Nanobody changes against an Hpt domain-containing protein

The target is an Hpt domain-containing protein from Hydrogenophaga, possibly just one domain of it. Its site is a mostly helical surface with both hydrophobic and charged side chains.

Target sequence: MFDPSKLELLIGPAPDAQRHVLEKLVEELRAALPAMQQACQENQWQVVQNYAHKYRGTSAVVGASSCAEVLGLLEHAIIVSETQPVPQLLASLNEAIANFEHAVIVHLQTLGALNERPDNH

Starting nanobody: QVQLVETGGGLVQAGGSLRLSCAASGNISGINVMGWYRQAPGKQRELVAAILLGFVTVYADSVQGRFTISRDNAKNAVYLQMNSLTPEDTAVYFCNAAKSLPAFLSGEYSYWGQGTQVTVSS

Co-folded model of the target and the binder:
Amino acid sequence: MFDPSKLELLIGPAPDAQRHVLEKLVEELRAALPAMQQACQENQWQVVQNYAHKYRGTSAVVGASSCAEVLGLLEHAIIVSETQPVPQLLASLNEAIANFEHAVIVHLQTLGALNERPDNH
Amino acid sequence: QVQLVETGGGLVQAGGSLRLSCAASGNISGINVMGWYRQAPGKQRELVAAILLGFVTVYADSVQGRFTISRDNAKNAVYLQMNSLTPEDTAVYFCNAAKSLPAFLSGEYSYWGQGTQVTVSS
Repeated sequence: MFDPSKLELLIGPAPDAQRHVLEKLVEELRAALPAMQQACQENQWQVVQNYAHKYRGTSAVVGASSCAEVLGLLEHAIIVSETQPVPQLLASLNEAIANFEHAVIVHLQTLGALNERPDNH
Repeated sequence: QVQLVETGGGLVQAGGSLRLSCAASGNISGINVMGWYRQAPGKQRELVAAILLGFVTVYADSVQGRFTISRDNAKNAVYLQMNSLTPEDTAVYFCNAAKSLPAFLSGEYSYWGQGTQVTVSS
């Protein structure tokens, strides 16, 4: 789920600025996921928690609420030493990122900024 | 109630480098944009660089490729690495912090530091 009203408060209504921030955040989340998965496989729970904490805050501020929720569940699981669900939570994060990316595309199309043409700028 | 303290200014020869730091303190909740403006004698204050959320950067054309802005979220600090300085970079450099990009870019509804002097000699 994605709340565009939070994004508009942060960035303003300009479609090019919104696209730049949202695309960069998706890129950041996509890079973070395999790092968290690797850390999980190596039982480096503090590393997983550090990623989750950082991107939970970032996701919440831009309105990526489903990503923020799953990242919060990851943080909580590690804080209470209940790490068995972490692999499933990382799978849920992958789905949340994909859903967020799709919602971003739809939102930018509504603003007229992403007119099926990401290759022109 | 946000206080910004700039450090790192000084005198440097043309071609040299300086690193400015800006530390934020006070009620920094919701500060999402930080960056730098500068004002040379007799000129209007101009945007130099800004960083949003710690990873989205904006630069003035005149400093692109020479200056780098970064943010340390743990220390609530922003840095400006200035390379290949020329006398045209001589100015008072001001840190600015805002809750949003529009507030930062307007210069209104934002917080300002006192400024730090950068002087680049020929």

Structures and outcomes alike are computed, with nothing measured at the bench. Numbering is sequential along each chain, and residues belong to the binder unless marked as the target's. Each mutant is made from and compared with the reference, the best design so far.

p.Asn32Trp/p.Leu101Val yields a binder predicted to grip the target far more firmly than the starting design. In CDR1, Asn32 touches only target Leu10, whereas Trp32 also reaches target Gly57, Thr58 and Val61. In CDR3, Val101 keeps the backbone hydrogen bond to target Leu10 and the contact with target Ile11. Leu53 shifts from target Val61 to Val62, and Leu52 leaves target Ile11. The broad indole plausibly buries more nonpolar surface, though neither change is isolated. Both carry forward.

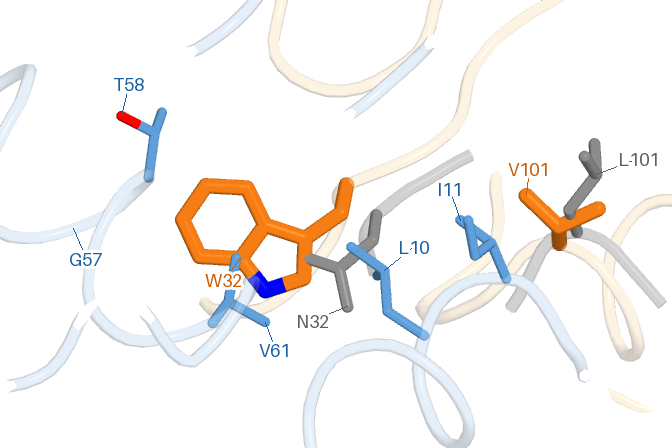
p.Asn32Trp/p.Leu101Val, with old side chains gray, new ones orange, and target Leu10, Ile11, Gly57, Thr58 and Val61 blue. Dashes in these pictures mark polar contacts in a single prediction; the discussion ignores those that don't recur across predictions.

With p.Trp32Asn/p.Leu52Ile, the mutant likely ranks below the reference. Position 32 retreats to target Leu10 alone. In CDR2, Leu52 rests against target Leu10 and Val21, while Ile52 only grazes target Ile11. Reduced packing may explain the decline, and the reference stays.

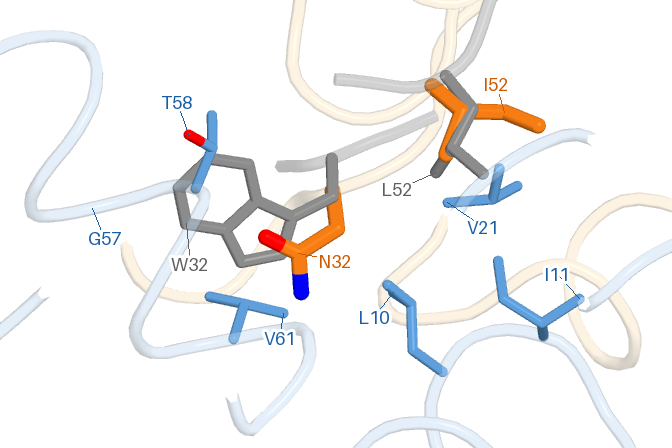
p.Trp32Asn/p.Leu52Ile beside target Leu10, Ile11, Val21 and Val61.

For p.Ser100Thr/p.Val101Leu, predicted binding worsens sharply. The old CDR3 residues hold target Leu10 and Ile11, but the mutant cannot be placed reliably, so there are no new contacts to explain why two modest substitutions cost so much. Neither is kept.

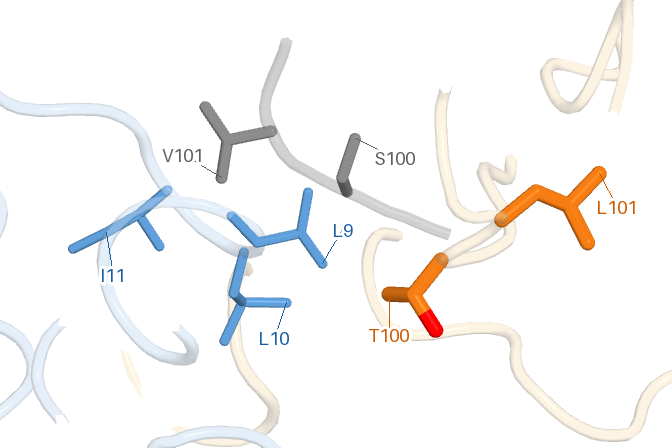
p.Ser100Thr/p.Val101Leu laid onto the reference pose, near target Leu9, Leu10 and Ile11.

After p.Ala103Gln, modelled target engagement is comparable to the reference. Neither side chain at this CDR3 position touches the target consistently, so the added amide apparently finds no partner. Alanine stays.

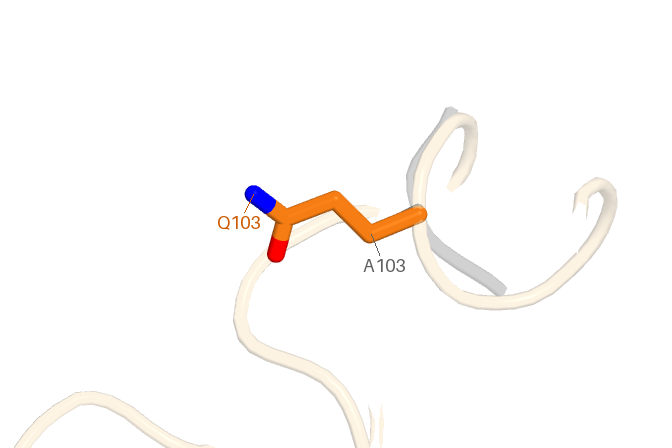
p.Ala103Gln, with no target residue close enough to draw.

Given p.Trp32Asn/p.Val58Lys, the mutant is expected to fall short of the reference. Contacts from position 32 to target Gly57, Thr58 and Val61 vanish again, as does that of Leu53 with target Val62. Position 58 in CDR2 makes no lasting contact either way, which points to the missing ring as the likelier cause. Both changes are dropped.

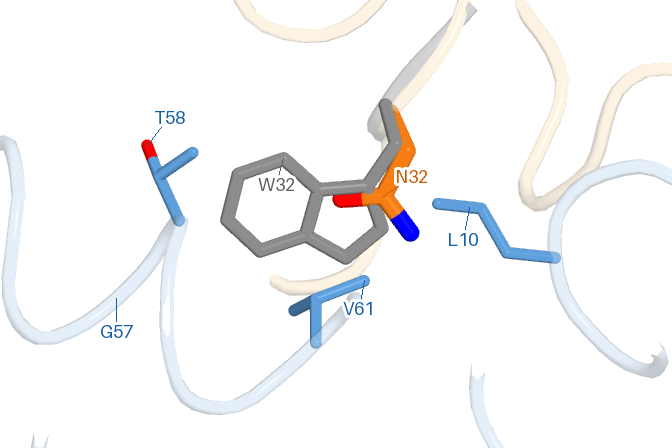
p.Trp32Asn beside target Leu10, Gly57, Thr58 and Val61.

p.Trp32Lys/p.Val101Leu gives a far weaker predicted grip than the reference and is discarded. No dependable binding geometry emerges. A flexible, charged lysine is probably a poor substitute for a ring lying on target Leu10 and Val61, although the change beside target Ile11 at position 101 may contribute.

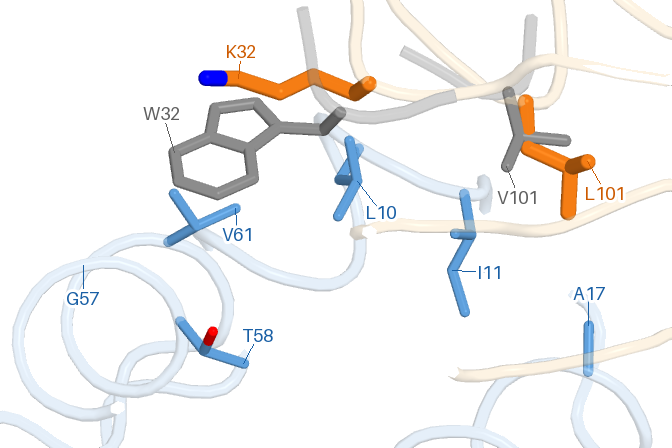
p.Trp32Lys/p.Val101Leu with target Leu10, Ile11, Gly57, Thr58 and Val61.

With p.Pro102Gln, the binder likely ranks far below the reference. Pro102 in CDR3 sits against target Ile11, and the mutant's placement is uncertain. Proline supplies a nonpolar ring and restricts the backbone, so glutamine may sacrifice both packing and loop shape. Proline stays.

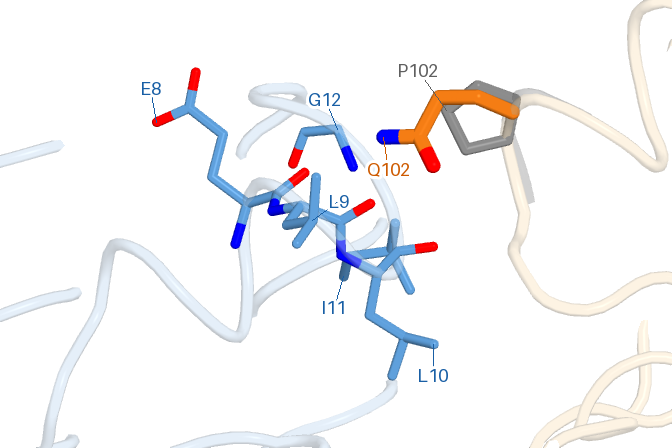
p.Pro102Gln laid onto the reference pose, near target Glu8 through Gly12.

For p.Ser100Phe/p.Pro102Trp, computed binding worsens greatly. Two small residues touching target Leu10 and Ile11 become bulky aromatics, and no trustworthy complex results. Crowding is plausible, but losing the proline could be enough. The reference stands.

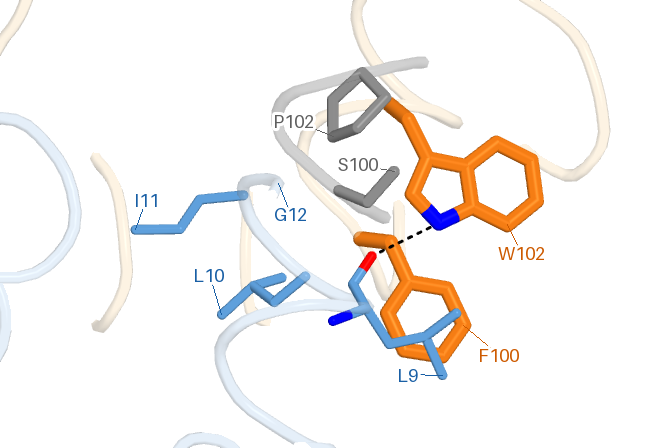
p.Ser100Phe/p.Pro102Trp beside target Leu9, Leu10, Ile11 and Gly12.

After p.Val56Thr, modelled engagement is greatly reduced. Val56 in CDR2 lies against target Val21 and Lys24, while the threonine mutant has no well-defined position on the target. The swap replaces a methyl with a hydroxyl at nearly constant size, suggesting that this spot needs nonpolar character. The change is dropped.

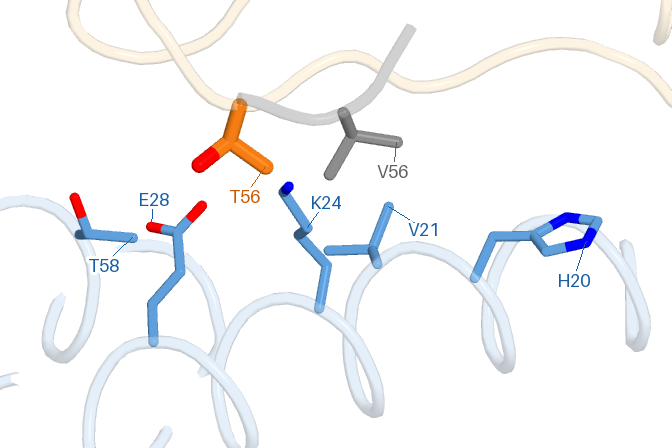
p.Val56Thr with target His20, Val21, Lys24, Glu28 and Thr58.

Given p.Leu52Ile, the mutant is expected to surpass the reference. Ile52 keeps the contact with target Val21 and gives up target Leu10. Elsewhere, Thr57 gains a backbone hydrogen bond to target His20, and Pro102 reaches target Gly12. Branching nearer the backbone may seat the loops better. This also suggests that losing Trp32 accounts for the earlier decline with p.Trp32Asn/p.Leu52Ile. Ile52 joins the reference.

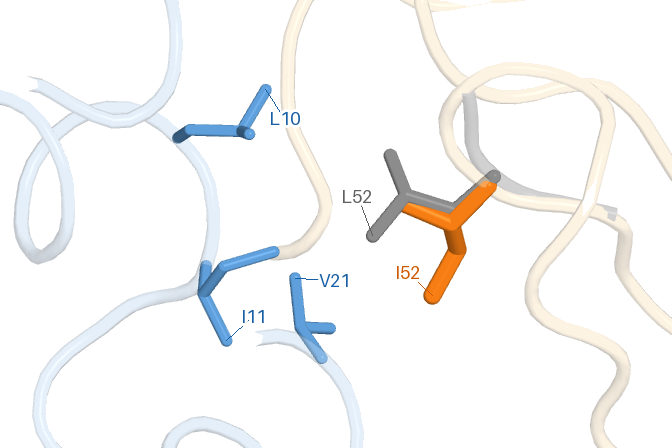
p.Leu52Ile beside target Leu10, Ile11 and Val21.

p.Phe55His/p.Thr57Gln yields a binder predicted to hold the target far less firmly than the reference. In CDR2, Phe55 lies across target Lys24, Leu25, Glu28 and Thr58, and the Thr57 backbone bonds to target His20. The mutant's contacts cannot be assigned reliably. The smaller, more polar histidine may cover the leucine and neighbouring side-chain carbons poorly, though the changes are not separated. Neither is kept.

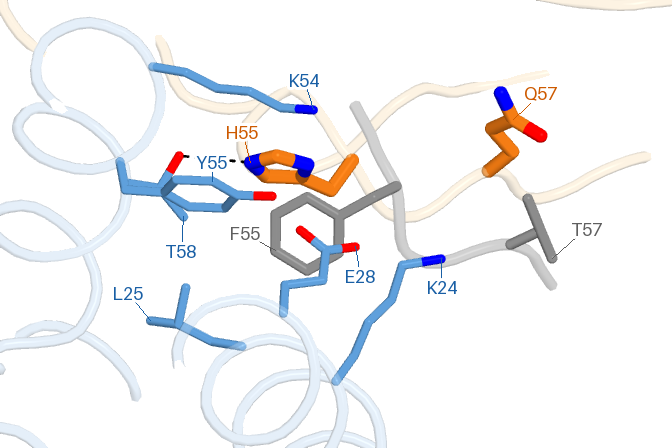
p.Phe55His/p.Thr57Gln with target Lys24, Leu25, Glu28 and Thr58.

With p.Val56Ile/p.Val101Leu, the binder likely ranks above the reference. Ile56 meets the same target His20, Val21 and Lys24, and Leu101 preserves the backbone bond to target Leu10 and the packing against target Ile11. An extra carbon may fill either spot better, but the unchanged partners do not reveal which. Leu101, present in two earlier setbacks, is evidently acceptable in this setting. Both changes carry forward.

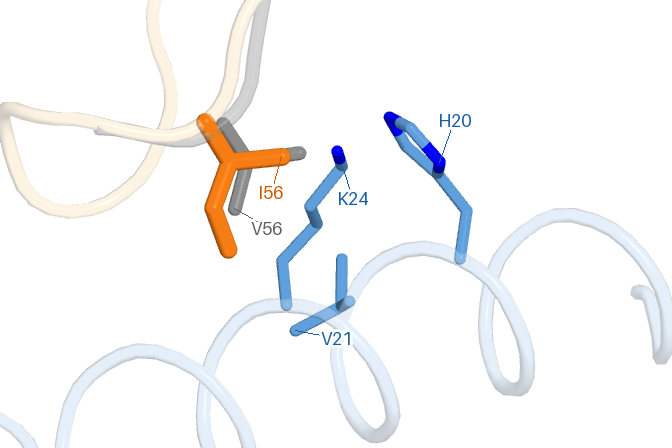
p.Val56Ile beside target His20, Val21 and Lys24.

For p.Val58Leu/p.Ser110Gly, predicted binding holds about level. Val58 only brushes target His20, whereas Leu58 settles against it, but Leu53 loses target Val62. The gain and loss may cancel. Position 110 in CDR3 has no persistent contact in either form, and the reference is unchanged.

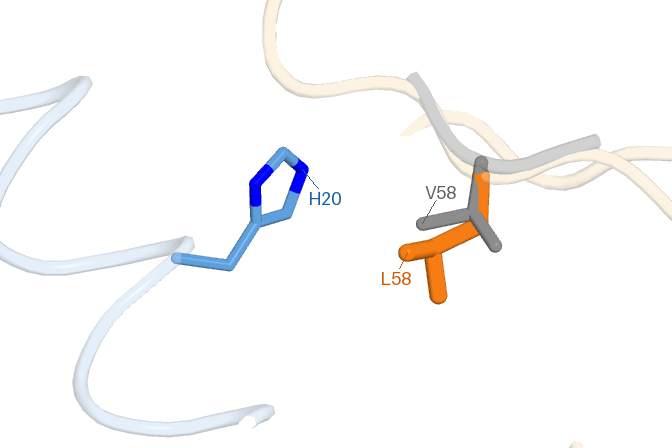
p.Val58Leu beside target His20.

After p.Thr57Gln/p.Ser100Asn, modelled engagement resembles that of the reference. Gln57 retains the bond to target His20, as a backbone interaction allows, making His55 the stronger suspect in the earlier pair. Asn100 still touches target Leu10 and adds a hydrogen bond to the target Leu9 backbone, while Pro102 loses target Gly12. Neither change is adopted.

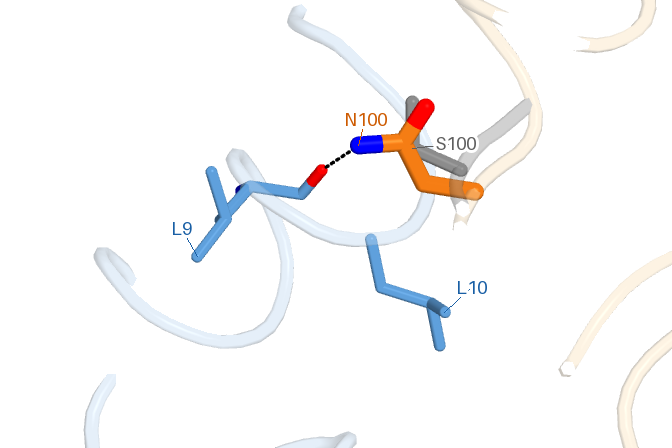
p.Ser100Asn beside target Leu9 and Leu10.

Given p.Ser100Asn/p.Leu105Gly, the mutant is expected to roughly equal the reference, which stays. Asn100 again bonds to target Leu9, and position 105 in CDR3 lacks a stable contact before and after. The new bond may only repay the cost of taking polar groups out of water.

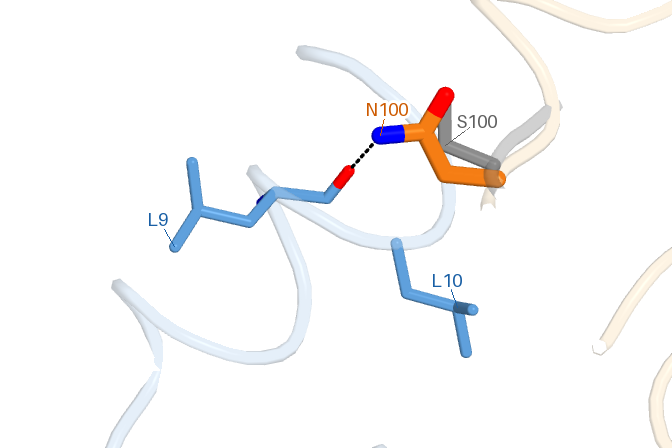
p.Ser100Asn with target Leu9 and Leu10.

p.Ser100Asn/p.Glu108Gly gives a predicted grip about as firm as that of the reference and is not retained. The bond to target Leu9 recurs, while neither Glu108 nor Gly108 in CDR3 engages the target steadily. Across these pairings, Asn100 appears tolerated without a clear benefit.

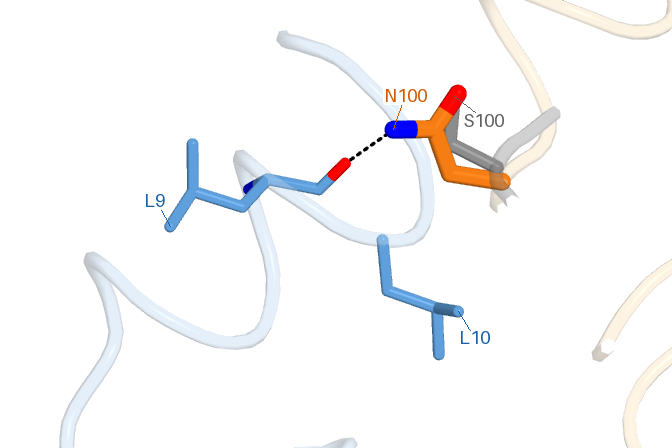
p.Ser100Asn near target Leu9 and Leu10.

With p.Val58Ile, the binder likely ranks alongside the reference. Both side chains merely skim target His20, while Ile52 gains target Ile11 and Leu53 loses target Val62. Position 58 seems peripheral, with little preference among these aliphatic residues. Valine stays.

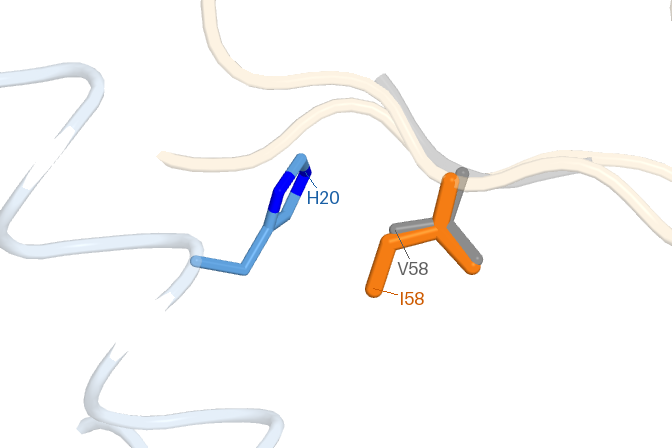
p.Val58Ile beside target His20.

For p.Ile28Thr/p.Gly107Gln, predicted binding worsens steeply, and both changes are dropped. Neither position 28 in CDR1 nor 107 in CDR3 keeps contact with the target before or after. Ile56 loses target His20, but that hardly explains so large a fall. An indirect effect on loop shape is possible.

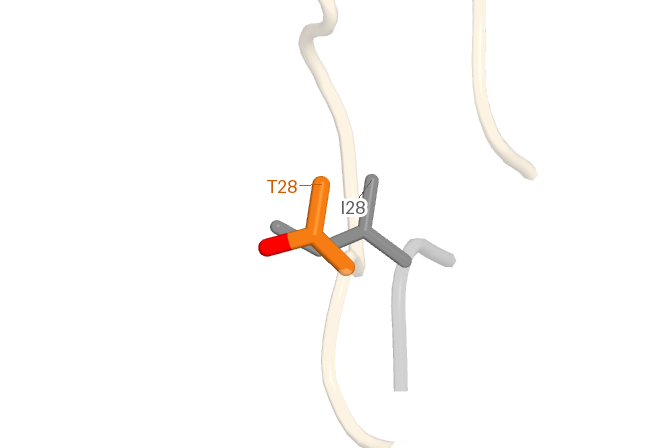
p.Ile28Thr, with no target residue close enough to draw.

The best design overall is the p.Val56Ile/p.Val101Leu mutant. Because position 101 returns to leucine, it differs from the start by p.Asn32Trp/p.Leu52Ile/p.Val56Ile. It is predicted to bind far better than the start, with a confidently modelled interface.

Final nanobody: QVQLVETGGGLVQAGGSLRLSCAASGNISGIWVMGWYRQAPGKQRELVAAIILGFITVYADSVQGRFTISRDNAKNAVYLQMNSLTPEDTAVYFCNAAKSLPAFLSGEYSYWGQGTQVTVSS

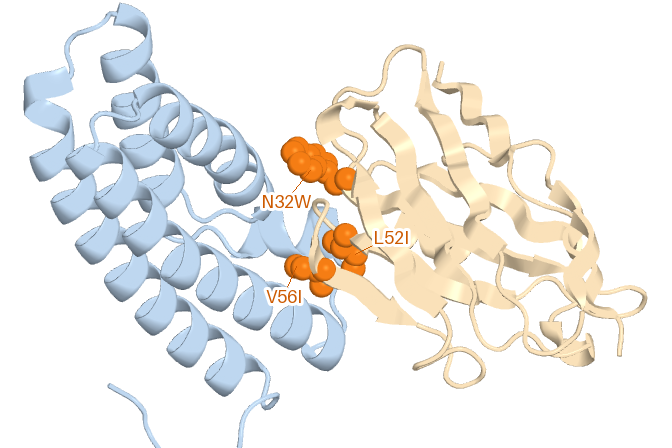
The final complex, with the target pale blue, the binder pale orange and side chains that differ from the start as orange spheres.

The predictions favor a largely nonpolar binding face. They prefer tryptophan at 32 over target Leu10, Gly57 and Val61, and retain Phe55 against target Lys24, Leu25 and Glu28. Position 56 suits an aliphatic residue such as isoleucine, facing target His20, Val21 and Lys24. Isoleucine at 52 seems to help indirectly, and Leu53, never varied, adds packing against target Leu10, Thr58 and Val62. In CDR3, serine or asparagine at 100, leucine or valine at 101 and proline at 102 fit the target's Leu10 to Gly12 stretch. Backbone hydrogen bonds from 57 and 101 complete the interface.

They disfavor polar replacements at 32, 56 and probably 55, and the loss of Pro102. Threonine or phenylalanine at 100 and changes at 28 and 107 also warrant caution, although each appears only in a pair. Extra contacts from 58 or 100 bring no clear predicted gain.